Scientist: The target is a tetratricopeptide repeat protein from Pseudomonas, possibly one domain of it: MNQLTDIKKLDALIKNKNYDEALILCNILLEEKNSAEHRDLLRKRSHIHSLLGDYQQAIGDRLELIDEAQEEADIFFASLYLIRAGKFKDAYRTVNMGIAELPETHTPYTDELVFLRAYTLVKLELYQEAIEACSHIKDGMKMWISNFNTPTSKDELIKAAESKSSAI

The starting binder is a nanobody, numbered sequentially along its chain: QVQLVESGGGLVQPGGSLRLSCVASGFTLSDFIMNWFRQAPGKEREFVAGVLPSGDTTYYADSVKGRFTVSRDDAKNTVYLQMNSLKPEDTGVYYCKRRPQRGNPPLWGQGTQVTVSS

A model of the two together, with the target as the first chain:
Amino acid sequence: MNQLTDIKKLDALIKNKNYDEALILCNILLEEKNSAEHRDLLRKRSHIHSLLGDYQQAIGDRLELIDEAQEEADIFFASLYLIRAGKFKDAYRTVNMGIAELPETHTPYTDELVFLRAYTLVKLELYQEAIEACSHIKDGMKMWISNFNTPTSKDELIKAAESKSSAI
Amino acid sequence: QVQLVESGGGLVQPGGSLRLSCVASGFTLSDFIMNWFRQAPGKEREFVAGVLPSGDTTYYADSVKGRFTVSRDDAKNTVYLQMNSLKPEDTGVYYCKRRPQRGNPPLWGQGTQVTVSS
């Protein structure tokens, strides 16, 4: 079995934006039982699905991973893909699970999870909680969440939550 | 005491169907991700299916996609696994699991045997 060489080919296909071919190869590699690379291949397939806009499949691959390992990247991407699929209640619960399960020390996805928490609170129309959650976001932070051409900024979340919470 | 109790296993021919149930007692399902796992003789436990608290988001291992359906009925405090087009490689003990989260350790059922034999 020459799976390492095929994984390098898969990475090249992804880099070159040949996503349909990448998905075919990734599915072939995932058919091998007891592969040492199985969890990494699930992460790659999830990423490929997200690039194709198939968020239901991207969600599934990430959620399978989060049961056994406290991998913050898997929790972050599951949360992001749930948001992109419009599943805001499940996204909020997944984000909170990630924040509660992360170590006390700062990790690579801590800032992003904090941002997504505020984002989901705005989408759930929980504006007072959204304002409080925004206070934990780094100034100037932006994320590409629902629009690949225009990022969502901290200031936009604050503005949305404050303008709507004042109506109460 | 908190527990999960599976039922609905049995002997079935290839291509047949079974529906497993997992009844929770001592806690409510409402905020938990619920999973099904299985273990074949001499092998490690493997993921089968999961369902998020809303009931609307489900996910599956590749080996069962399109054949198995997980669902939950929080009013009955029960999780289900509908297994269609069963194959001999689906043979094993099926376990219901409550995913661990802060303040709530993982909870496993006792398991129910599924045997698919030609």

All effects discussed here come from evaluating the interfaces of computed structures, so neither structures nor outcomes are measured.

Should the binder's Lys97→Glu variant bind worse than the starting design?

Colleague: Yes, it is predicted to bind worse. Lys97, in CDR3, only grazes the target's Asp67, and glutamate finds no steady partner. Placing a negative charge near that aspartate is probably unfavorable. Elsewhere the binder gains some contacts, but its Arg99 loses a salt bridge to the target's Glu101. The starting design remains the parent sequence.

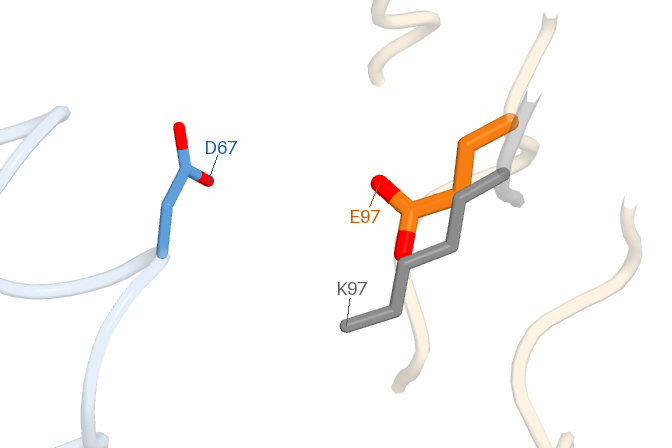
Lys97→Glu beside the target's Asp67, with the old side chain gray, the new one orange and target residues blue. Here and below, any dashes link polar atoms that lie close in one sampled model; only those that persist from model to model count as bonds in the text.

Scientist: Is Arg102→Leu a gain-of-affinity change?

Colleague: No, it reduces predicted affinity. This CDR3 arginine rests against the target's Ala100, whereas leucine lies against the target's Glu101 and makes a backbone hydrogen bond to it. The binder's Arg99 again loses its salt bridge, though these contacts don't clearly explain the decline.

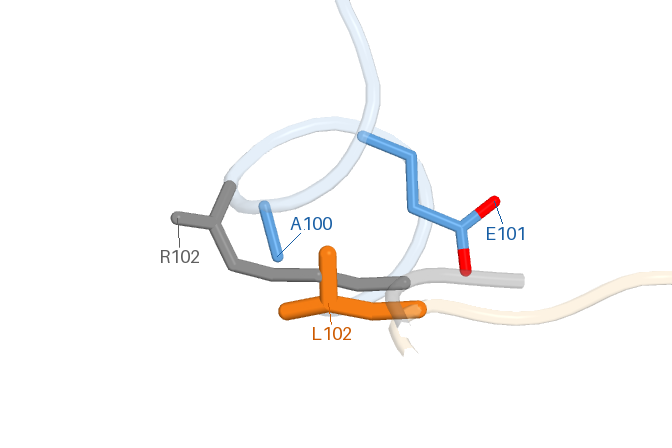
Arg102→Leu with the target's Ala100 and Glu101.

Scientist: Is the Leu52→Phe + Gln101→Arg variant a weaker or stronger partner?

Colleague: Weaker, the predictions suggest. In CDR2, Leu52 nestles against the target's Leu63, Leu82 and Asp90. Phenylalanine loses Leu82, and the binder's nearby Ser54 loses its backbone hydrogen bond to Asp90, so the ring may fit poorly. In CDR3, Gln101 brushes the target's Glu101, while arginine makes no lasting contact, and the binder's Arg99 salt bridge also goes. Neither change can be blamed alone.

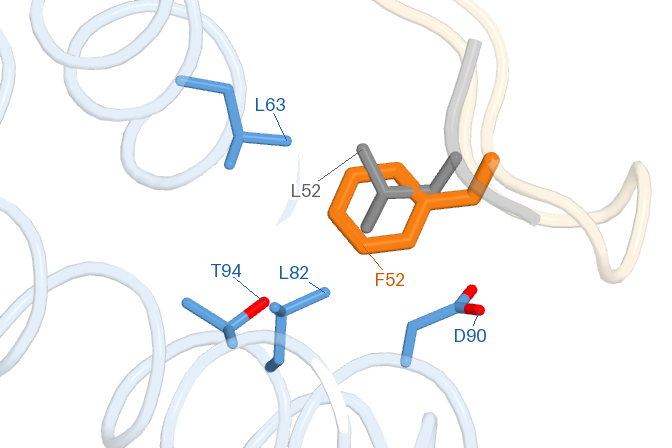
Leu52→Phe among the target's Leu63, Leu82, Asp90 and Thr94.

Scientist: Should Tyr59→Lys bind worse than the parent sequence?

Colleague: Yes, far worse by prediction. Tyr59, in CDR2, lies across Gly60, Leu63 and Glu64 on a target helix. With lysine, the binder cannot be placed confidently, so its new contacts are unknown. Glycine leaves an open patch on a helix, which a broad ring plausibly covers better than a flexible chain.

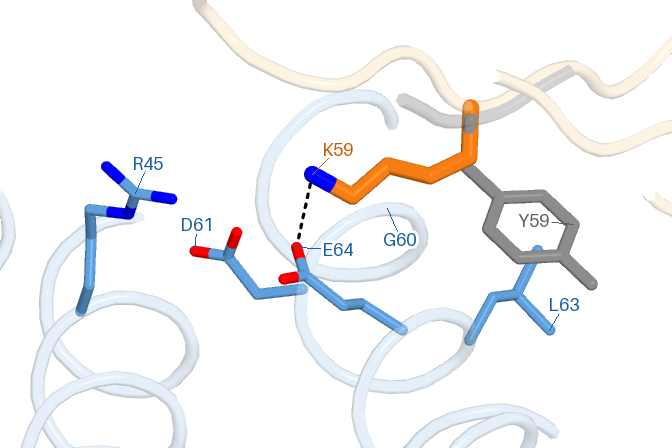
Tyr59→Lys with target residues including Gly60, Leu63 and Glu64.

Scientist: Does Thr58→His + Tyr59→Met raise affinity?

Colleague: No, computed affinity falls sharply. In the parent sequence, Thr58 only skims the target's Gln56, while Tyr59 covers the helix. The variant has no reliable binding pose. Losing the ring is the likelier cause, although histidine may contribute.

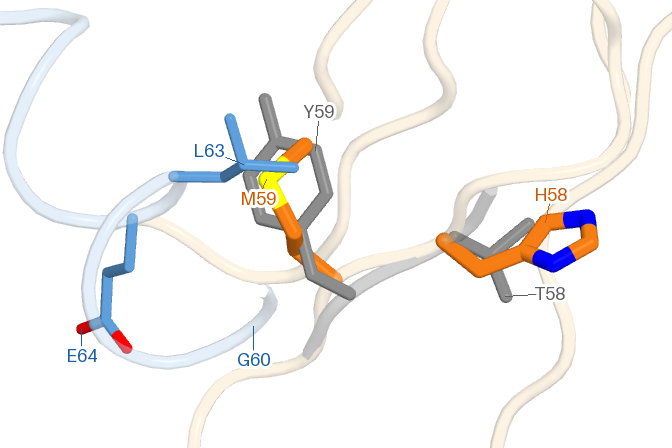
Thr58→His + Tyr59→Met laid onto the parent sequence's pose, with the target's Gly60, Leu63 and Glu64.

Scientist: Does Thr57→Glu make a weaker or stronger partner?

Colleague: Much weaker, as modelled. Thr57, in CDR2, hydrogen-bonds to the target's Asp90. The variant's placement is uncertain, but glutamate would bring a negative charge close to that aspartate, so repulsion is a reasonable guess.

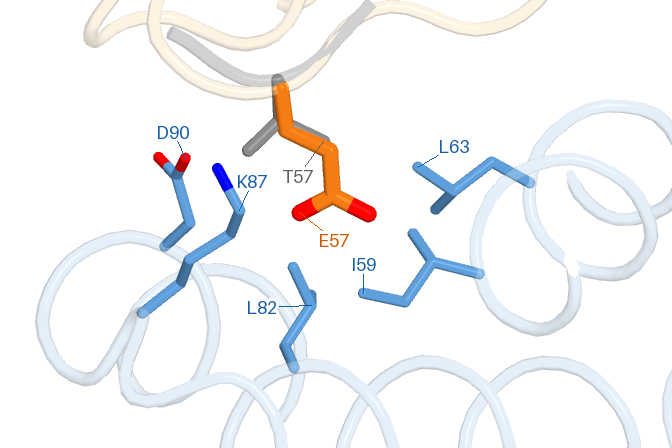
Thr57→Glu overlaid on the parent sequence's pose, near the target's Leu82, Lys87 and Asp90.

Scientist: In deciding what to keep, should we expect Arg99→Asn to bind worse?

Colleague: No, it is expected to bind better. Arg99, in CDR3, hydrogen-bonds to the backbone of the target's Ile66, leans on its Met97 and pairs with its Glu101. Asparagine trades all that for a hydrogen bond to the target's Asp67. The binder's Phe47 also meets Asp67, and its Thr58 gains a backbone hydrogen bond to the target's Gln56. A shorter side chain may let the binder settle against the Asp67 loop, and the salt bridge appears dispensable. This variant becomes the parent sequence.

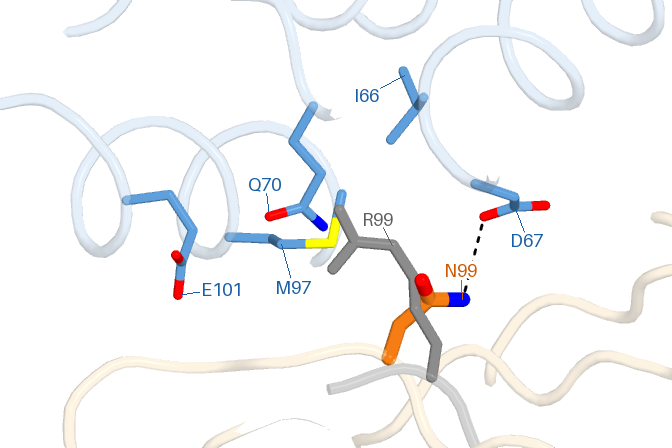
Arg99→Asn with the target's Ile66, Asp67, Met97 and Glu101.

Scientist: Does Pro53→Lys bring a gain in affinity?

Colleague: No, a large predicted loss. Pro53, in CDR2, sits against the target's Arg93. No trustworthy pose emerges with lysine, whose positive charge may be unwelcome beside that arginine.

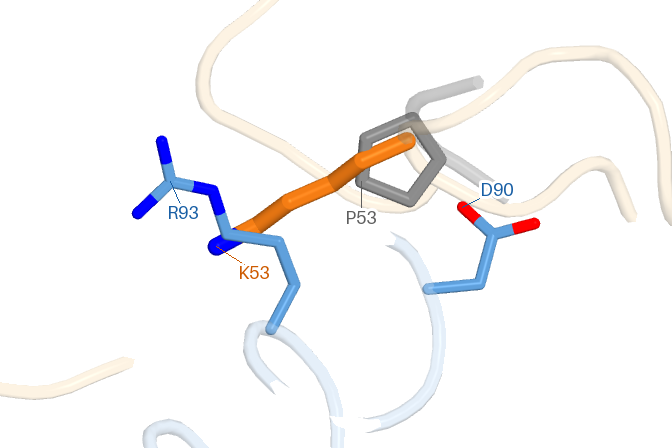
Pro53→Lys laid onto the parent sequence's pose, beside the target's Asp90 and Arg93.

Scientist: Is the Thr57→Ile variant a weaker or stronger partner?

Colleague: Stronger, it appears from the predictions. In the current parent sequence, Thr57 hydrogen-bonds to the target's Lys87 and Asp90. Isoleucine gives up those bonds and presses against Lys87, whose long hydrocarbon stem may suit a nonpolar neighbor. The binder's Ile33 now reaches the target's Thr94, and the binder's Asn99 and Pro100 reach the target's Met97, while binder residues Asn35 and Phe47 let go of the target's Asp67. This change is carried forward.

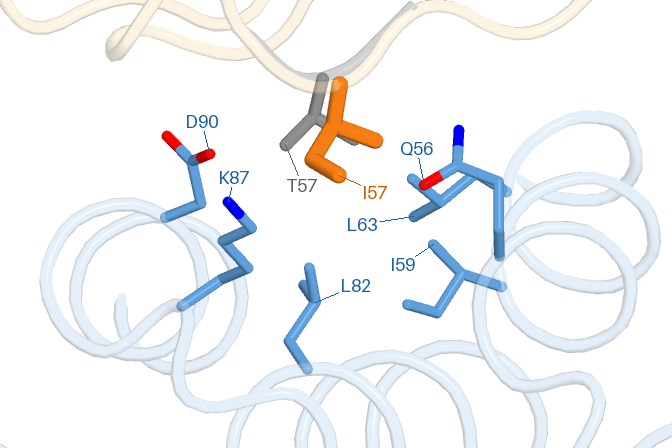
Thr57→Ile with target residues including Leu82, Lys87 and Asp90.

Scientist: Should Tyr59→Leu + Lys97→Tyr bind worse than this parent sequence?

Colleague: Yes, the computed binding is far worse. In the parent sequence, Tyr59 covers the target helix and Lys97 hydrogen-bonds to the backbone of the target's Asp67. The variant cannot be positioned with confidence, as with the earlier replacements of Tyr59. That casts suspicion on the lost ring, though this pair doesn't isolate it.

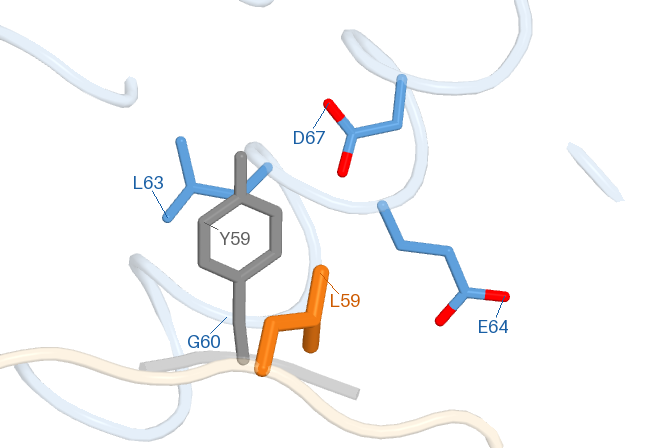
Tyr59→Leu with the target's Gly60, Leu63, Glu64 and Asp67.

Scientist: Is Pro53→Trp + Asn99→Ile a gain-of-affinity pair?

Colleague: Yes, predicted affinity improves. Tryptophan keeps proline's contact with the target's Arg93 and extends to its Thr94, and aromatic rings generally pair well with arginine. The binder's position 99 shifts from the target's Met97 to its Asp67. The binder's Ser30 and Pro100 gain backbone hydrogen bonds to the target's Arg93 and Gln70 respectively, and its Ile57 meets the target's Leu82, though some CDR1 and CDR3 packing is lost. The credit cannot be divided, and both changes enter the parent sequence.

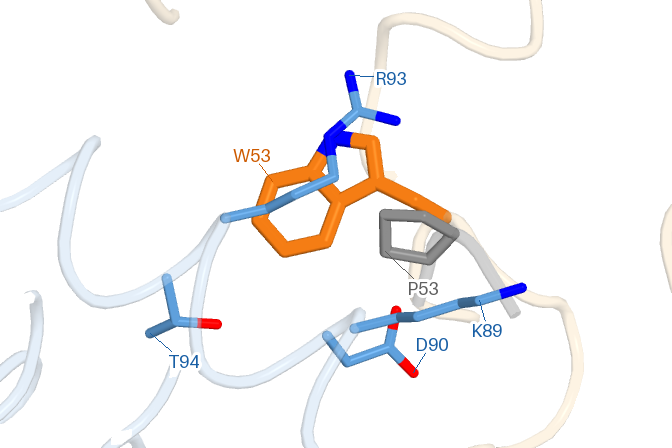
Pro53→Trp with the target's Lys89, Asp90, Arg93 and Thr94.

Scientist: Is the binder weaker or stronger with Leu52→Gly + Ile99→Met?

Colleague: Weaker, by prediction. Glycine abandons the target's Leu63 and Leu82 and scarcely reaches its Asp90. Methionine keeps the target's Asp67 and adds its Ile66, while the binder's Ile33 parts from the target's Met97. Emptying the hydrophobic spot that Leu52 fills is a likely cost, but methionine could share the blame.

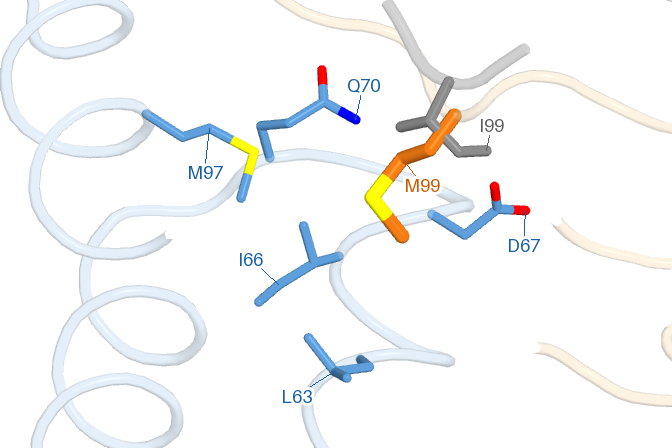
Ile99→Met with target residues including Ile66, Asp67 and Met97.

Scientist: Should Ser30→Met bind worse than the parent sequence?

Colleague: No, modelled binding is about the same. Either residue at this CDR1 position makes a backbone hydrogen bond to the target's Arg93, so the side chain probably matters little. Serine stays.

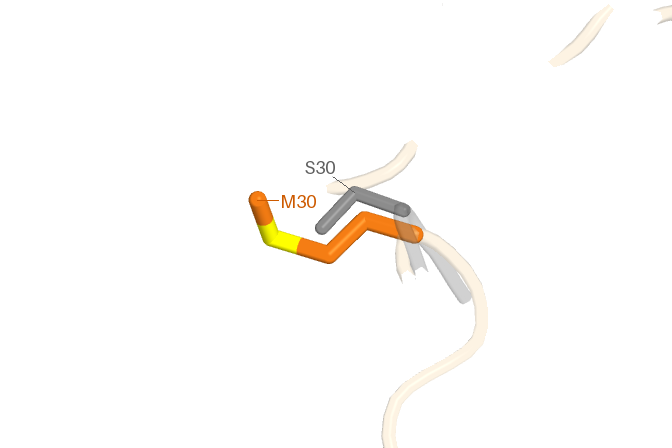
Ser30→Met, with no target residue close enough to be drawn.

Scientist: Does Ser54→His + Thr58→Trp increase affinity?

Colleague: No, predicted affinity drops greatly. The binder's Ser54 holds the target's Asp90 through both backbone and side-chain hydrogen bonds. Histidine keeps only the backbone bond and rests on the target's Lys89. Tryptophan gains a backbone hydrogen bond to the target's Gln56, while the binder's Ile33 loses the target's Met97. The missing serine hydroxyl may be responsible, but so may the added bulk at either position.

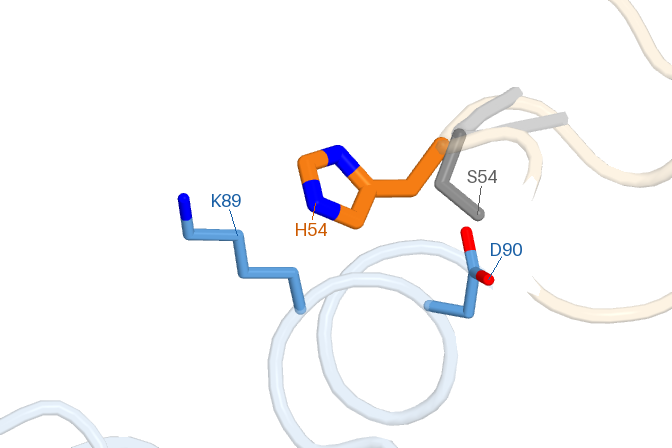
Ser54→His beside the target's Lys89 and Asp90.

Scientist: Does Lys97→Tyr alone make a weaker or stronger partner?

Colleague: Apparently neither, as computed. In this parent sequence, Lys97 forms salt bridges with the target's Asp67 and Glu68, which tyrosine hardly reaches. The binder's Ile99 also loses Asp67, while its Arg102 gains a hydrogen bond to the backbone of the target's Ala100. The contacts don't explain why this costs so little. Lysine stays, and the result further implicates Tyr59→Leu in the earlier pair.

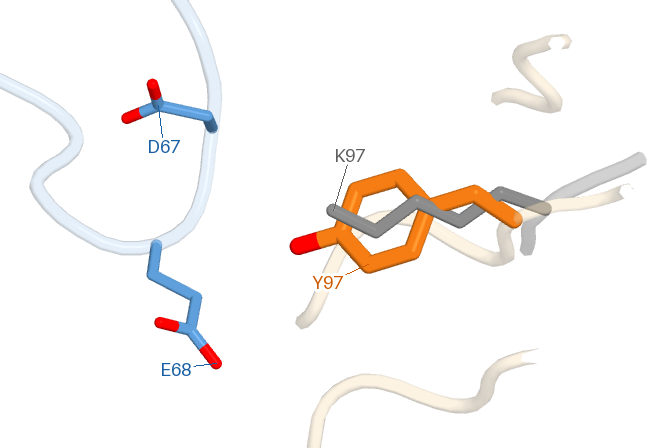
Lys97→Tyr beside the target's Asp67 and Glu68.

Scientist: Should we expect Pro100→Asn to bind worse?

Colleague: No, it is predicted to bind about as well as the parent sequence. Asparagine preserves this CDR3 position's backbone hydrogen bond to the target's Gln70. Proline's contact with the target's Glu68 disappears, as does that between the binder's Ile99 and the target's Asp67, seemingly at little cost. Proline stays.

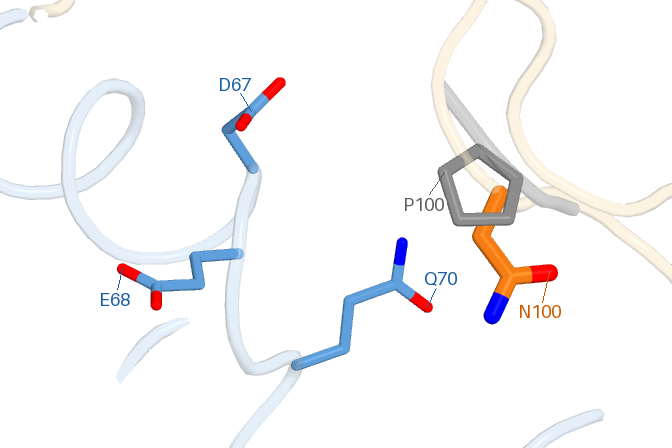
Pro100→Asn with the target's Asp67, Glu68 and Gln70.

Scientist: Which design comes out best overall?

Colleague: The one carrying Pro53→Trp + Thr57→Ile + Arg99→Ile, which has a confidently modelled interface and is predicted to bind far better than the start: QVQLVESGGGLVQPGGSLRLSCVASGFTLSDFIMNWFRQAPGKEREFVAGVLWSGDITYYADSVKGRFTVSRDDAKNTVYLQMNSLKPEDTGVYYCKRIPQRGNPPLWGQGTQVTVSS

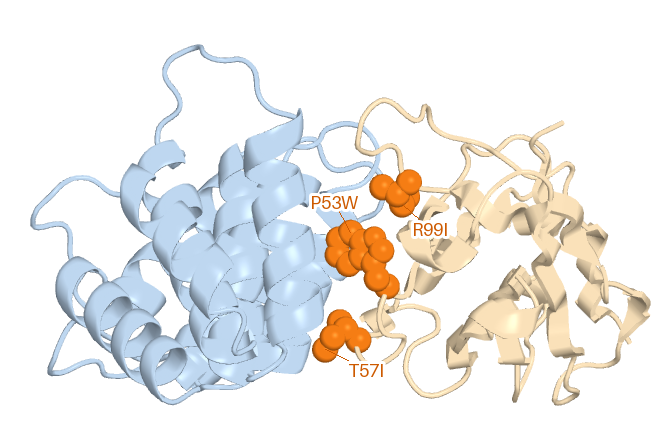
The whole final complex, with the target pale blue, the binder pale orange and side chains that differ from the start as orange spheres.

Scientist: What does this target want from a binder?

Colleague: The predictions favor an interface built on CDR2. They favor tyrosine at binder position 59, over the target's Gly60, Leu63 and Glu64, and a nonpolar isoleucine at 57, against the target's Leu82 and Lys87. Less certainly, because the evidence comes from paired changes, they favor leucine at 52 against the target's leucines, a small hydrogen-bond donor at 54 for its Asp90, and tryptophan at 53 against its Arg93 and Thr94.

In CDR3, they favor a residue shorter than arginine at 99, such as asparagine or perhaps isoleucine, near the target's Asp67. Binder positions 30, 97 and 100 tolerate some variation. The predictions argue against replacing the binder's Tyr59, putting glutamate at 57 or 97 near the target's aspartates, or putting lysine at 53 beside the target's Arg93.